Designing a Minibinder for a DM13 Domain-Containing Protein

The target is a DM13 domain-containing protein from candidate division MSBL1.

Target sequence: MGRGTDSIYTKPDNPTTTPGYWTELTANNEITVSGTATYEYPEKIVIENFTFQGDDREIEIRLADNRVEEAGLLVNVARLINIEHKNYDNAELVLHWPDHLTERDFNHLIIYDVDNREVLGKYKFLPLEE

Starting binder sequence: NLRRKIFMMKLEENVKIFRKKARSWSLEKLIKALELLASYSGALGERIVEVMNTIEDPKIREEAYNFHSDRYEEAGVYMDLLKELIKEKLQ

Modelled complex:
């Protein structure tokens, strides 16, 4: 049925409302990536068709608030996965959401280069259309 | 306690790196960064109040409080640094 119809685990602003959010991962000059990340309430992000050409670097996928990233800092909400020396080809990743955080704590998915301390990609979550 | 020591050590390291980068920024970029962090700091303050008033499980509540409180402290340190850099450019 509709995405995000599961019950909520806290007392949110609008009880029983289940938000749906998604973002598309796209390549740029620094990384080769594709895939669609969907927030599946209450506690996971699913990345479908995940293709990633990893180098010999350590990469993290993180959640963040855009104000911090735009200010030139990376203060992540959550680190979802660490990728070391690995490629993916049309994979499905199921990444879990820490239970002390809510969808009000982030608005971007970040691909972060740990060794060089650089954001390689940032992708804004958008609401699912009804 | 160990959690606090690790947090402070990483913050000190990250602040040094940020300071080196931000010294080259224009006054306009410094002011924009400060405005963004002030907005974020306000949102963290609201989340801390919400966490304390709405999370019933004391263990989860403590984890949420610690997370947002650490982010709030971090934001304050970076805002103070930006204010220093802005003052330097205005002299």
């Amino acid at each position: 049925m509709g995405r995000g119809t599961d019950s909520i685990y806290t007392k949110p602003d609008n009880p029983t409302t289940t938000p749906g959010y998604w973002t598309e991962l796209t390549a740029n000059n620094e990384i080769t990536v594709s895939g669609t990340a969907t927030y599946e309430y209450p506690e996971k992000i699913v990345i479908e068709n995940f293709t990633f050409q990893g180098d010999d670097r350590e990469i993290e996928i993180r959640l963040a608030d855009n104000r911090v990233e735009e200010a030139g800092l990376l203060v992540n909400v959550a680190r979802l996965i660490n990728i070391e020396h690995k490629n993916y080809d049309n994979a499905e990743l199921v990444l879990h959401w820490p239970d002390h955080l809510t969808e009000r704590d982030f608005n971007h998915l970040i691909i972060y280069d740990v060794d060089n301390r650089e954001v390689l990609g940032k992708y804004k979550f958008l609401p699912l259309e009804e | 306690n160990l959690r606090r020591k690790i947090f402070m050590m990483k913050l000190e390291e990250n602040v040094k790196i940020f300071r080196k980068k931000a010294r080259s920024w224009s006054l306009e970029k410094l002011i924009k960064a400060l405005e963004l962090l002030a907005s974020y700091s306000g949102a963290l303050g609201e989340r801390i109040v919400e966490v304390m008033n709405t999370i019933e499980d004391p263990k989860i509540r403590e984890e949420a409080y610690n997370f947002h409180s650490d982010r709030y402290e971090e934001a304050g340190v970076y805002m103070d640094l930006l204010k220093e850099l802005i003052k330097e450019k205005l002299q």

Every structure here is computed, and every verdict on binding comes from a prediction of the interface, not from a measurement.

Problem. The starting binder is the first incumbent, meaning the best design so far. What happens when its third helix receives F67R and R71P?

Solution. The mutant is a poorer predicted binder, and the incumbent stays. Binder Phe67 lay against target Val77, His100 and Leu101, and binder Arg71 against target Val75. The mutant cannot be placed reliably on the target. Either edit could be responsible, since arginine brings charge to a largely nonpolar patch and proline tends to break helices.

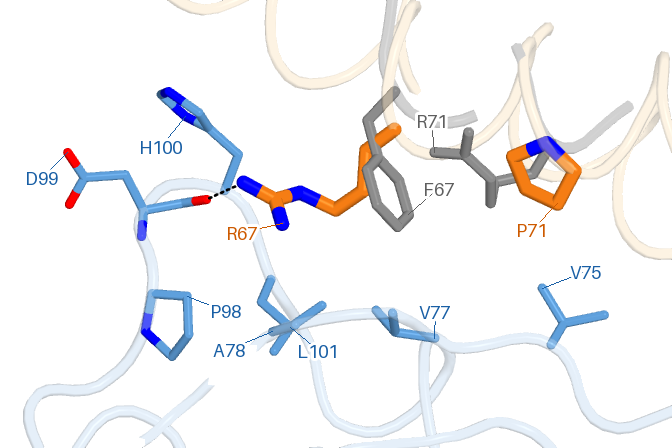
F67R and R71P near target Val75, Val77, His100 and Leu101, with old side chains gray, new ones orange and target residues blue. Here and below, any dashes link polar atoms that lie close in one sampled model; only those that persist from model to model count as bonds in the text.

Problem. How does the binder fare with E13L in its first helix and R47I in its second?

Solution. The pair is predicted to diminish binding and is dropped. Binder Glu13 had no consistent partner, but Arg47 formed a hydrogen bond to target Thr102 and a salt bridge with Asp105. Isoleucine can make neither, a plausible though unisolated reason why no dependable complex emerges.

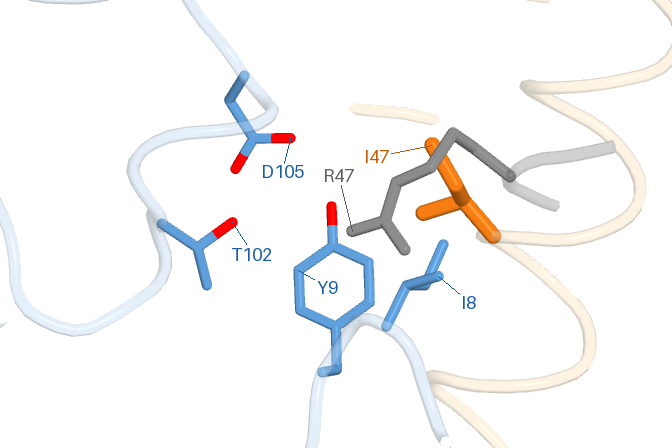
R47I with target Thr102 and Asp105.

Problem. What do A64V and Y78N, both in the third helix, do?

Solution. Together they are predicted to be neutral, so neither is kept. Binder Val64 presses on target His100, which alanine only grazed, while binder Glu63 loses its contact with that histidine. Asn78 touches target Leu73 as the tyrosine did, suggesting that this contact does not require a ring.

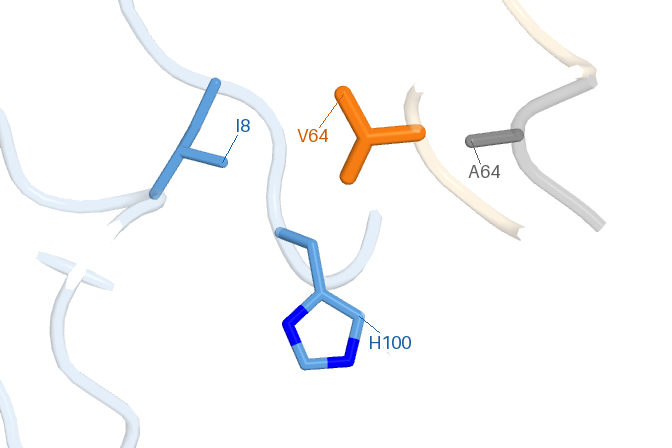
A64V with target Ile8 and His100.

Problem. What follows from Y40I, in the second helix?

Solution. This mutant is expected to be a weaker binder and is set aside. Binder Tyr40 spread across target Asp65, Arg67 and Val68, and with isoleucine the binding mode becomes uncertain. A short, branched side chain probably cannot cover the surface that the flat ring did.

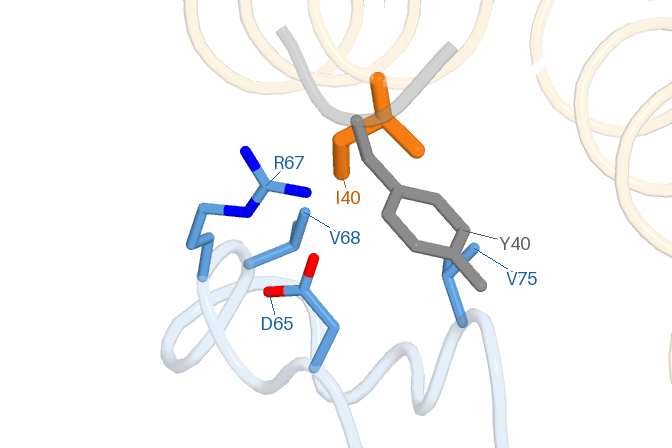
Y40I with target Asp65, Arg67 and Val68.

Problem. How does L37I in the second helix perform alongside E56M in a loop?

Solution. Predicted binding is about unchanged, and the incumbent stands. Binder Ile37 retains leucine's contacts with target Ala71 and Leu73, as suits a nonpolar residue of the same size. Position 56 stays clear of the target, and a new contact between binder Glu74 and target Val75 brings no evident gain.

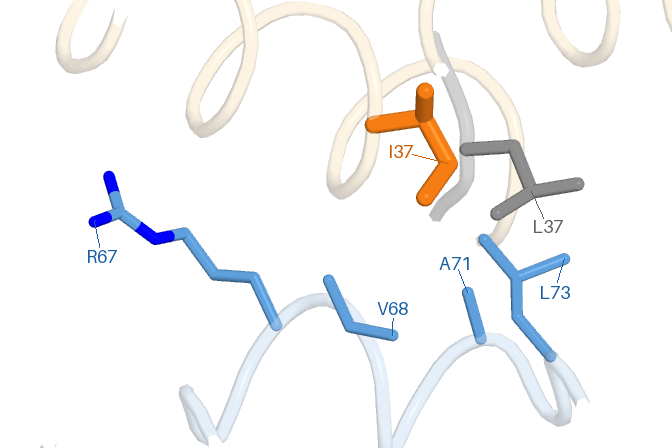
L37I with target Val68, Ala71 and Leu73.

Problem. What about I17M, in the first helix, with E56Q?

Solution. These edits are predicted to be neutral and are not retained. Binder Met17 rests against target Arg117, which the shorter isoleucine scarcely reached, and Gln56 finds no lasting partner. An added contact need not improve a design.

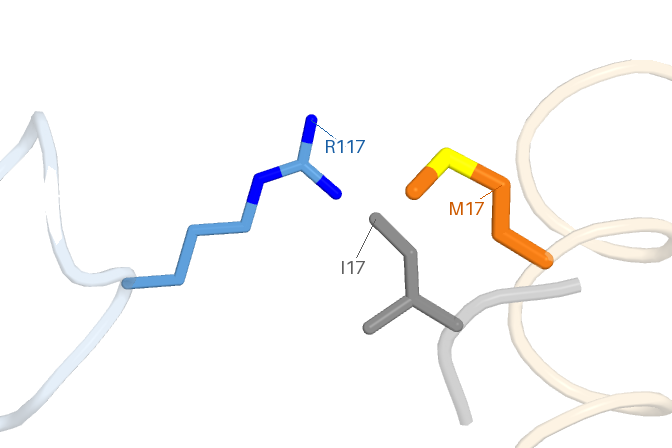
I17M with target Arg117.

Problem. What comes of pairing F18Y, in the first helix, with E56D?

Solution. The mutant is a far better predicted binder and becomes the incumbent, carrying both edits forward. Binder Phe18 leaned on target Leu73. Tyr18 keeps that contact, adds Gly72, and forms a hydrogen bond to the backbone of Ala71. Loops often leave backbone groups free for a hydroxyl to meet. Since Asp56 makes no regular contact, tyrosine is the likelier cause, though it was not tested alone.

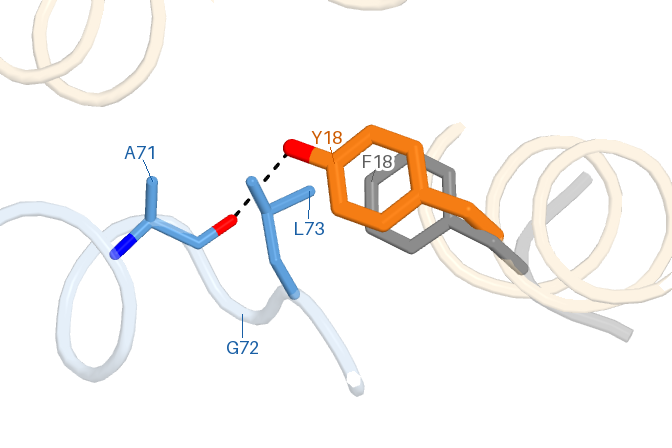
F18Y with target Ala71, Gly72 and Leu73.

Problem. Does E50D, in the second helix, make a difference?

Solution. It is predicted to be neutral, so Glu50 remains. Both acids form a salt bridge with target Arg104, which suggests that this pairing tolerates a shorter side chain.

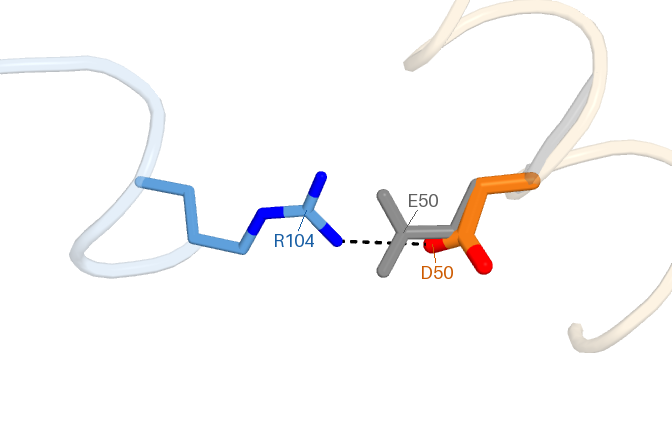
E50D with target Arg104, the old binder laid onto the new pose.

Problem. How do L37E and A43S, both in the second helix, affect the design?

Solution. They are predicted to diminish binding sharply and are discarded. Binder Leu37 sat against target Ala71 and Leu73, whereas Ala43 only brushed Arg67. The mutant has no reliable docked arrangement. Burying a carboxylate among nonpolar groups is costly, making Glu37 the main suspect, but serine may contribute.

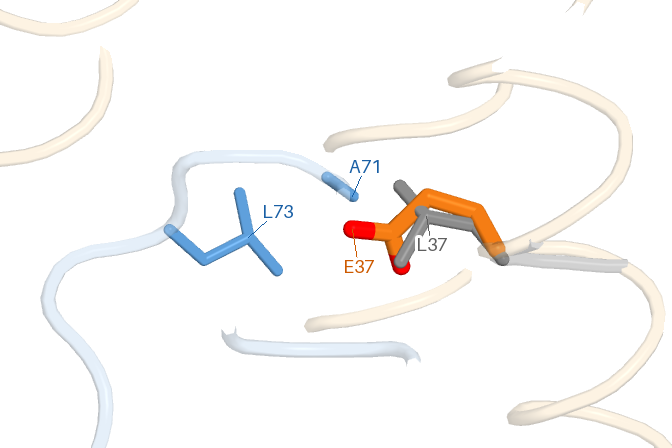
L37E with target Ala71 and Leu73, the mutant laid onto the earlier design's pose.

Problem. What is the effect of F67Y, in the third helix?

Solution. This edit is predicted to be beneficial, and the mutant takes over as incumbent. Binder Tyr67 stays against target His100 and Leu101, although phenylalanine's contact with Val77 is absent in this model. The new hydroxyl shows no hydrogen bond, so the contacts do not explain the gain.

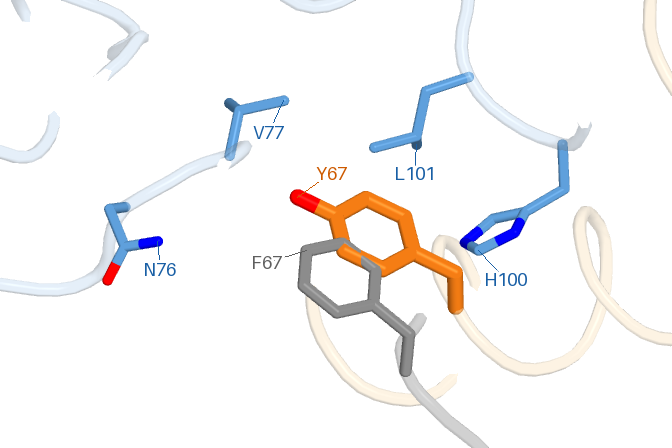
F67Y with target Val77, His100 and Leu101.

Problem. What happens with Y18F together with W25F, in the loop after the first helix?

Solution. The result is a poorer predicted binder, and neither edit is kept. Binder Phe18 still touches target Gly72 and Leu73 but cannot form the hydrogen bond to Ala71. Trp25 lightly touched Ala71 and Gly72, while Phe25 grazes only Ala71. This fits a role for the Tyr18 hydroxyl, although the smaller ring at 25 may share the blame.

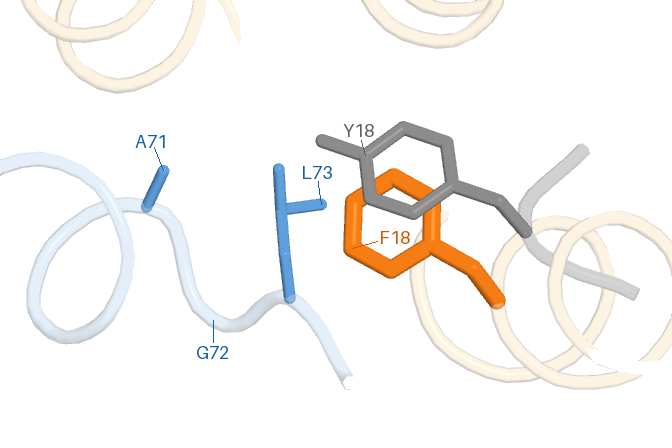
Y18F with target Ala71, Gly72 and Leu73.

Problem. How does H68F, in the third helix, turn out?

Solution. The mutant is expected to be a weaker binder and is not adopted. Binder His68 formed a hydrogen bond to target Asp105, whereas phenylalanine merely lies against it. Depriving the carboxylate of a polar partner probably carries a cost in this setting.

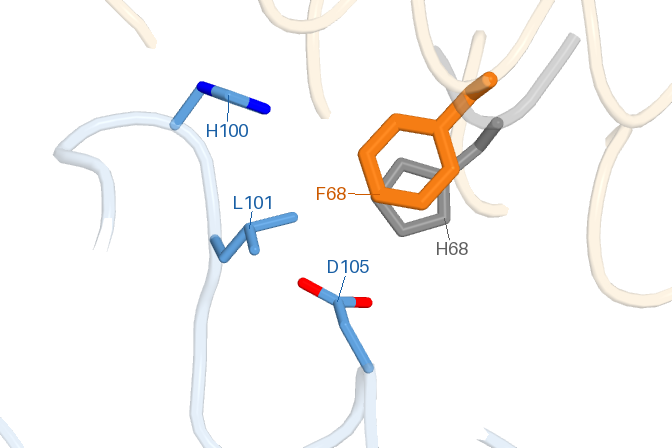
H68F with target His100, Leu101 and Asp105.

Problem. What results from L36D, in the second helix, combined with D56E?

Solution. A much poorer predicted binder results, leaving the incumbent in place. Binder Leu36 nestled against target Arg67, Glu70 and Ala71. Asp36 instead touches Val68 and Glu70 and forms hydrogen bonds to the backbone of Glu69 and Glu70, while binder Glu56 reaches target Tyr9. The binder shifts, separating its Tyr18 from target Gly72 and breaking the hydrogen bonds from its Ser39 to target Arg67. The new polar contacts apparently fail to repay that disruption.

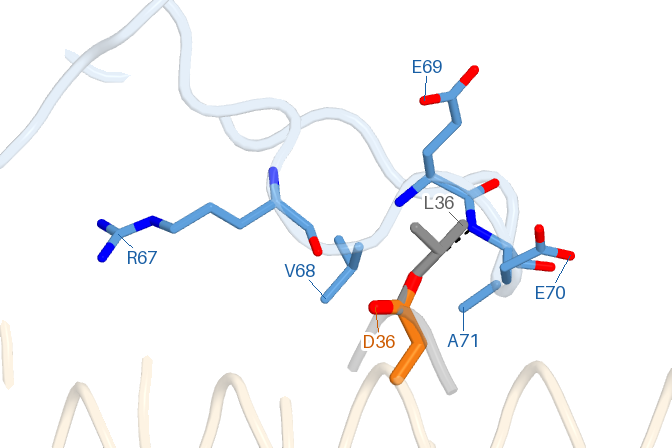
L36D with target Arg67, Val68, Glu69, Glu70 and Ala71.

Problem. How does the design respond to Y18K?

Solution. The edit is predicted to be strongly deleterious, so Tyr18 stays. Binder Lys18 still touches target Leu73, but its hydrogen bond goes to the backbone of Gly72 instead of Ala71. Binder Lys21 loses its own bond to Gly72, Leu36 leaves target Ala71, and Ser39 loses its backbone hydrogen bond to target Arg67. A flexible donor seems a poor substitute for a hydroxyl held on a rigid ring.

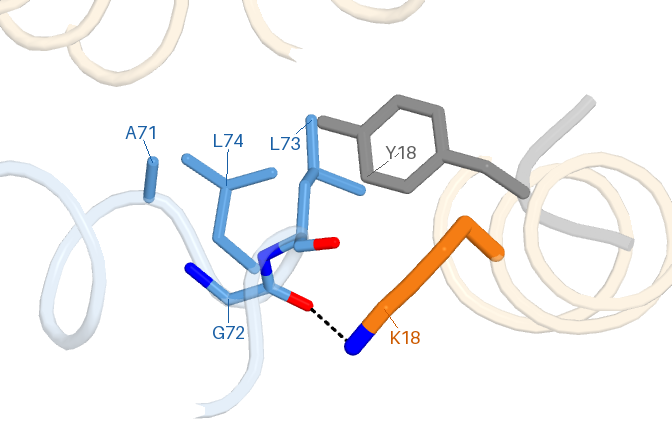
Y18K with target Ala71, Gly72 and Leu73.

Problem. What do L36Y and R47Y do to the second helix's interface?

Solution. They are predicted to diminish binding greatly and are rejected. The binder moves, and its Tyr36 keeps only Glu70 of leucine's target partners. Binder Tyr47 lies against target Arg104, giving up arginine's hydrogen bond to Thr102 and salt bridge with Asp105. Extra bulk at 36 and lost charge at 47 could each matter.

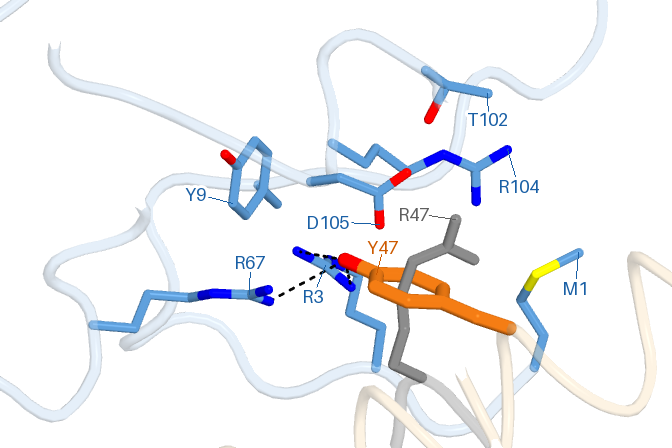
R47Y with target Thr102, Arg104 and Asp105.

Problem. How does a mutant with W25T and L36W compare?

Solution. It is expected to be a much weaker binder, and the incumbent holds. Binder Thr25 loses tryptophan's light touch on target Ala71 and Gly72, while Trp36 meets Arg67 and Glu70 but not Ala71. As the binder repositions, its Lys21 releases the target Gly72 backbone and its Ile60 leaves target His100. Every replacement tried at 36 has lost Ala71, hinting that leucine's shape fits here, though each came with another edit.

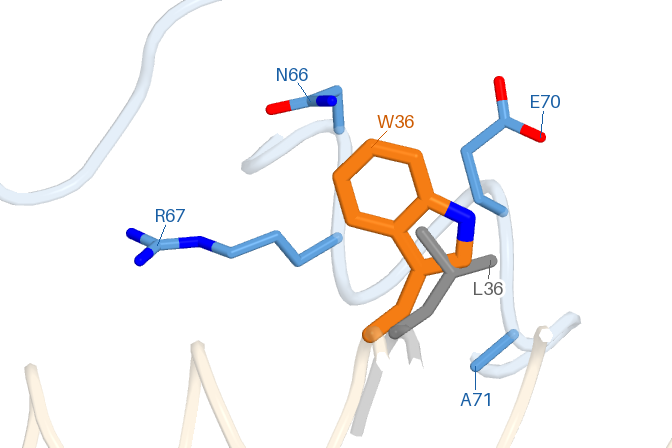
L36W with target Arg67, Glu70 and Ala71.

Problem. What is the outcome of A33V and E50Q, both in the second helix?

Solution. The pair is predicted to be highly deleterious and goes no further. Binder Ala33 sat against target Ala71, and Glu50 paired with target Arg104. No trustworthy placement is found for the mutant. Valine may crowd a close approach, and glutamine lacks the charge that aspartate preserved, but their effects cannot be separated.

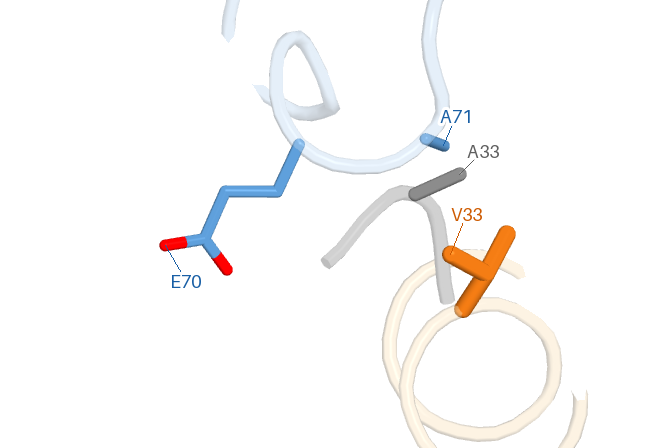
A33V with target Glu70 and Ala71.

Problem. What happens when H68F is joined by R71K in the third helix?

Solution. The combination is predicted to boost binding, and both edits enter the incumbent. Binder Phe68 again only rests on target Asp105. Lys71, however, settles against target Val75, which arginine hardly touched in the previous incumbent, and forms a hydrogen bond to the Asn76 backbone. Elsewhere, binder Leu36 and Leu37 gain target Val68, while Leu36 and Ser39 let go of target Arg67.

Because H68F alone was predicted to be deleterious, the gain points to R71K, at least alongside Phe68. Lysine's slimmer tip may reach the backbone more easily while its hydrocarbon stem covers the valine.

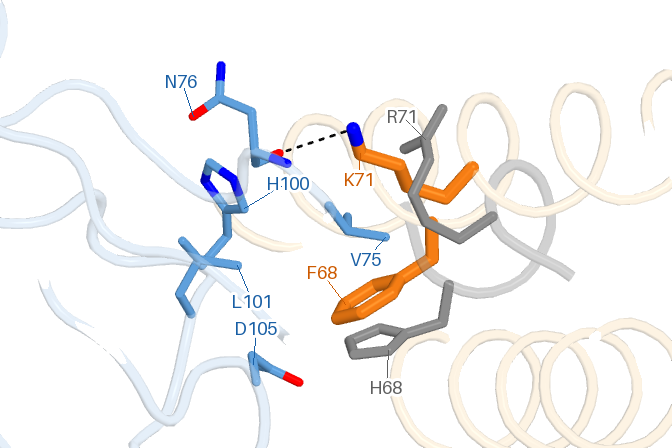
H68F and R71K with target Val75, Asn76 and Asp105.

Problem. What does L37Y do in the second helix?

Solution. It gives a far poorer predicted binder, so Leu37 remains. That leucine fitted against target Val68 and Leu73, and with tyrosine no convincing complex forms. Taken with the isoleucine and glutamate mutants, this suggests a snug nonpolar site with little room for bulk or charge.

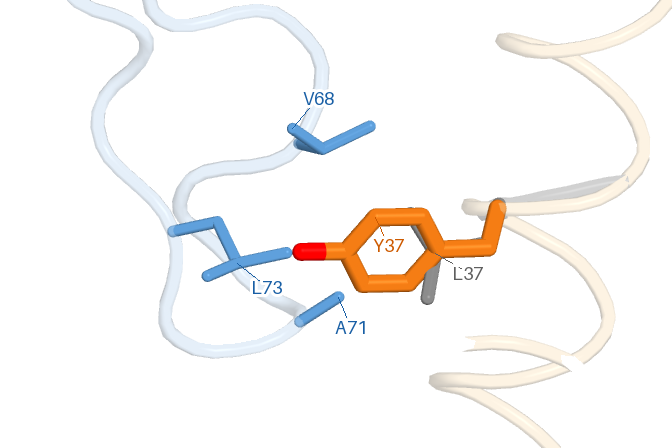
L37Y with target Val68, Ala71 and Leu73, the mutant laid onto the earlier design's pose.

The best design overall carries F18Y, E56D, F67Y, H68F and R71K. Its interface is modelled with confidence, and it is expected to be a much stronger binder than the starting design.

Final binder sequence: NLRRKIFMMKLEENVKIYRKKARSWSLEKLIKALELLASYSGALGERIVEVMNTIDDPKIREEAYNYFSDKYEEAGVYMDLLKELIKEKLQ

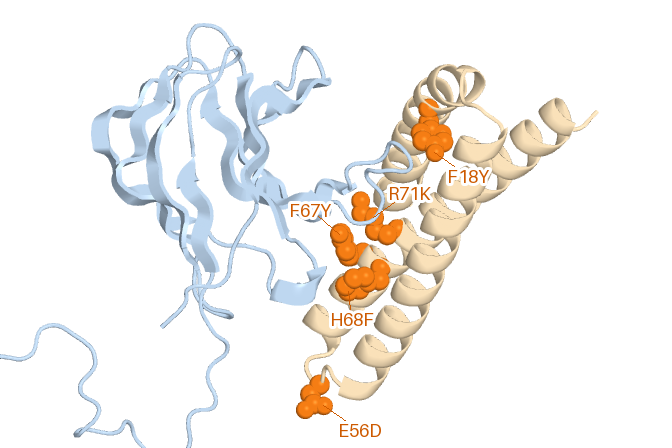
The final complex, with the target pale blue, the binder pale orange and the side chains that differ from the start shown as orange spheres.

The predictions favor a binder that fits closely around the target loop from Arg67 to Leu73. On the binder, that means tyrosine at 18 to cover Gly72 and Leu73 and bond to the Ala71 backbone, leucine at 36, a leucine-sized nonpolar residue at 37, and tyrosine at 40 against Arg67 and Val68. Binder Lys21, Trp25 and the small Ala33 complete this fit, though none was tested alone.

Along the third helix, the predictions favor tyrosine at 67 by target His100 and Leu101, and lysine at 71 by target Val75 and Asn76. Phe68 accompanies that lysine but has shown no benefit of its own. Complementary charges also appear worth keeping, with binder Arg47 facing target Asp105 and either acid at 50 facing target Arg104.

The predictions argue against lysine at 18, isoleucine at 40 and tyrosine at 37. With less certainty, because these edits came in pairs, they also disfavor acids at 36 or 37, large rings at 36, arginine at 67, proline at 71, and removing the charge at 47 or 50.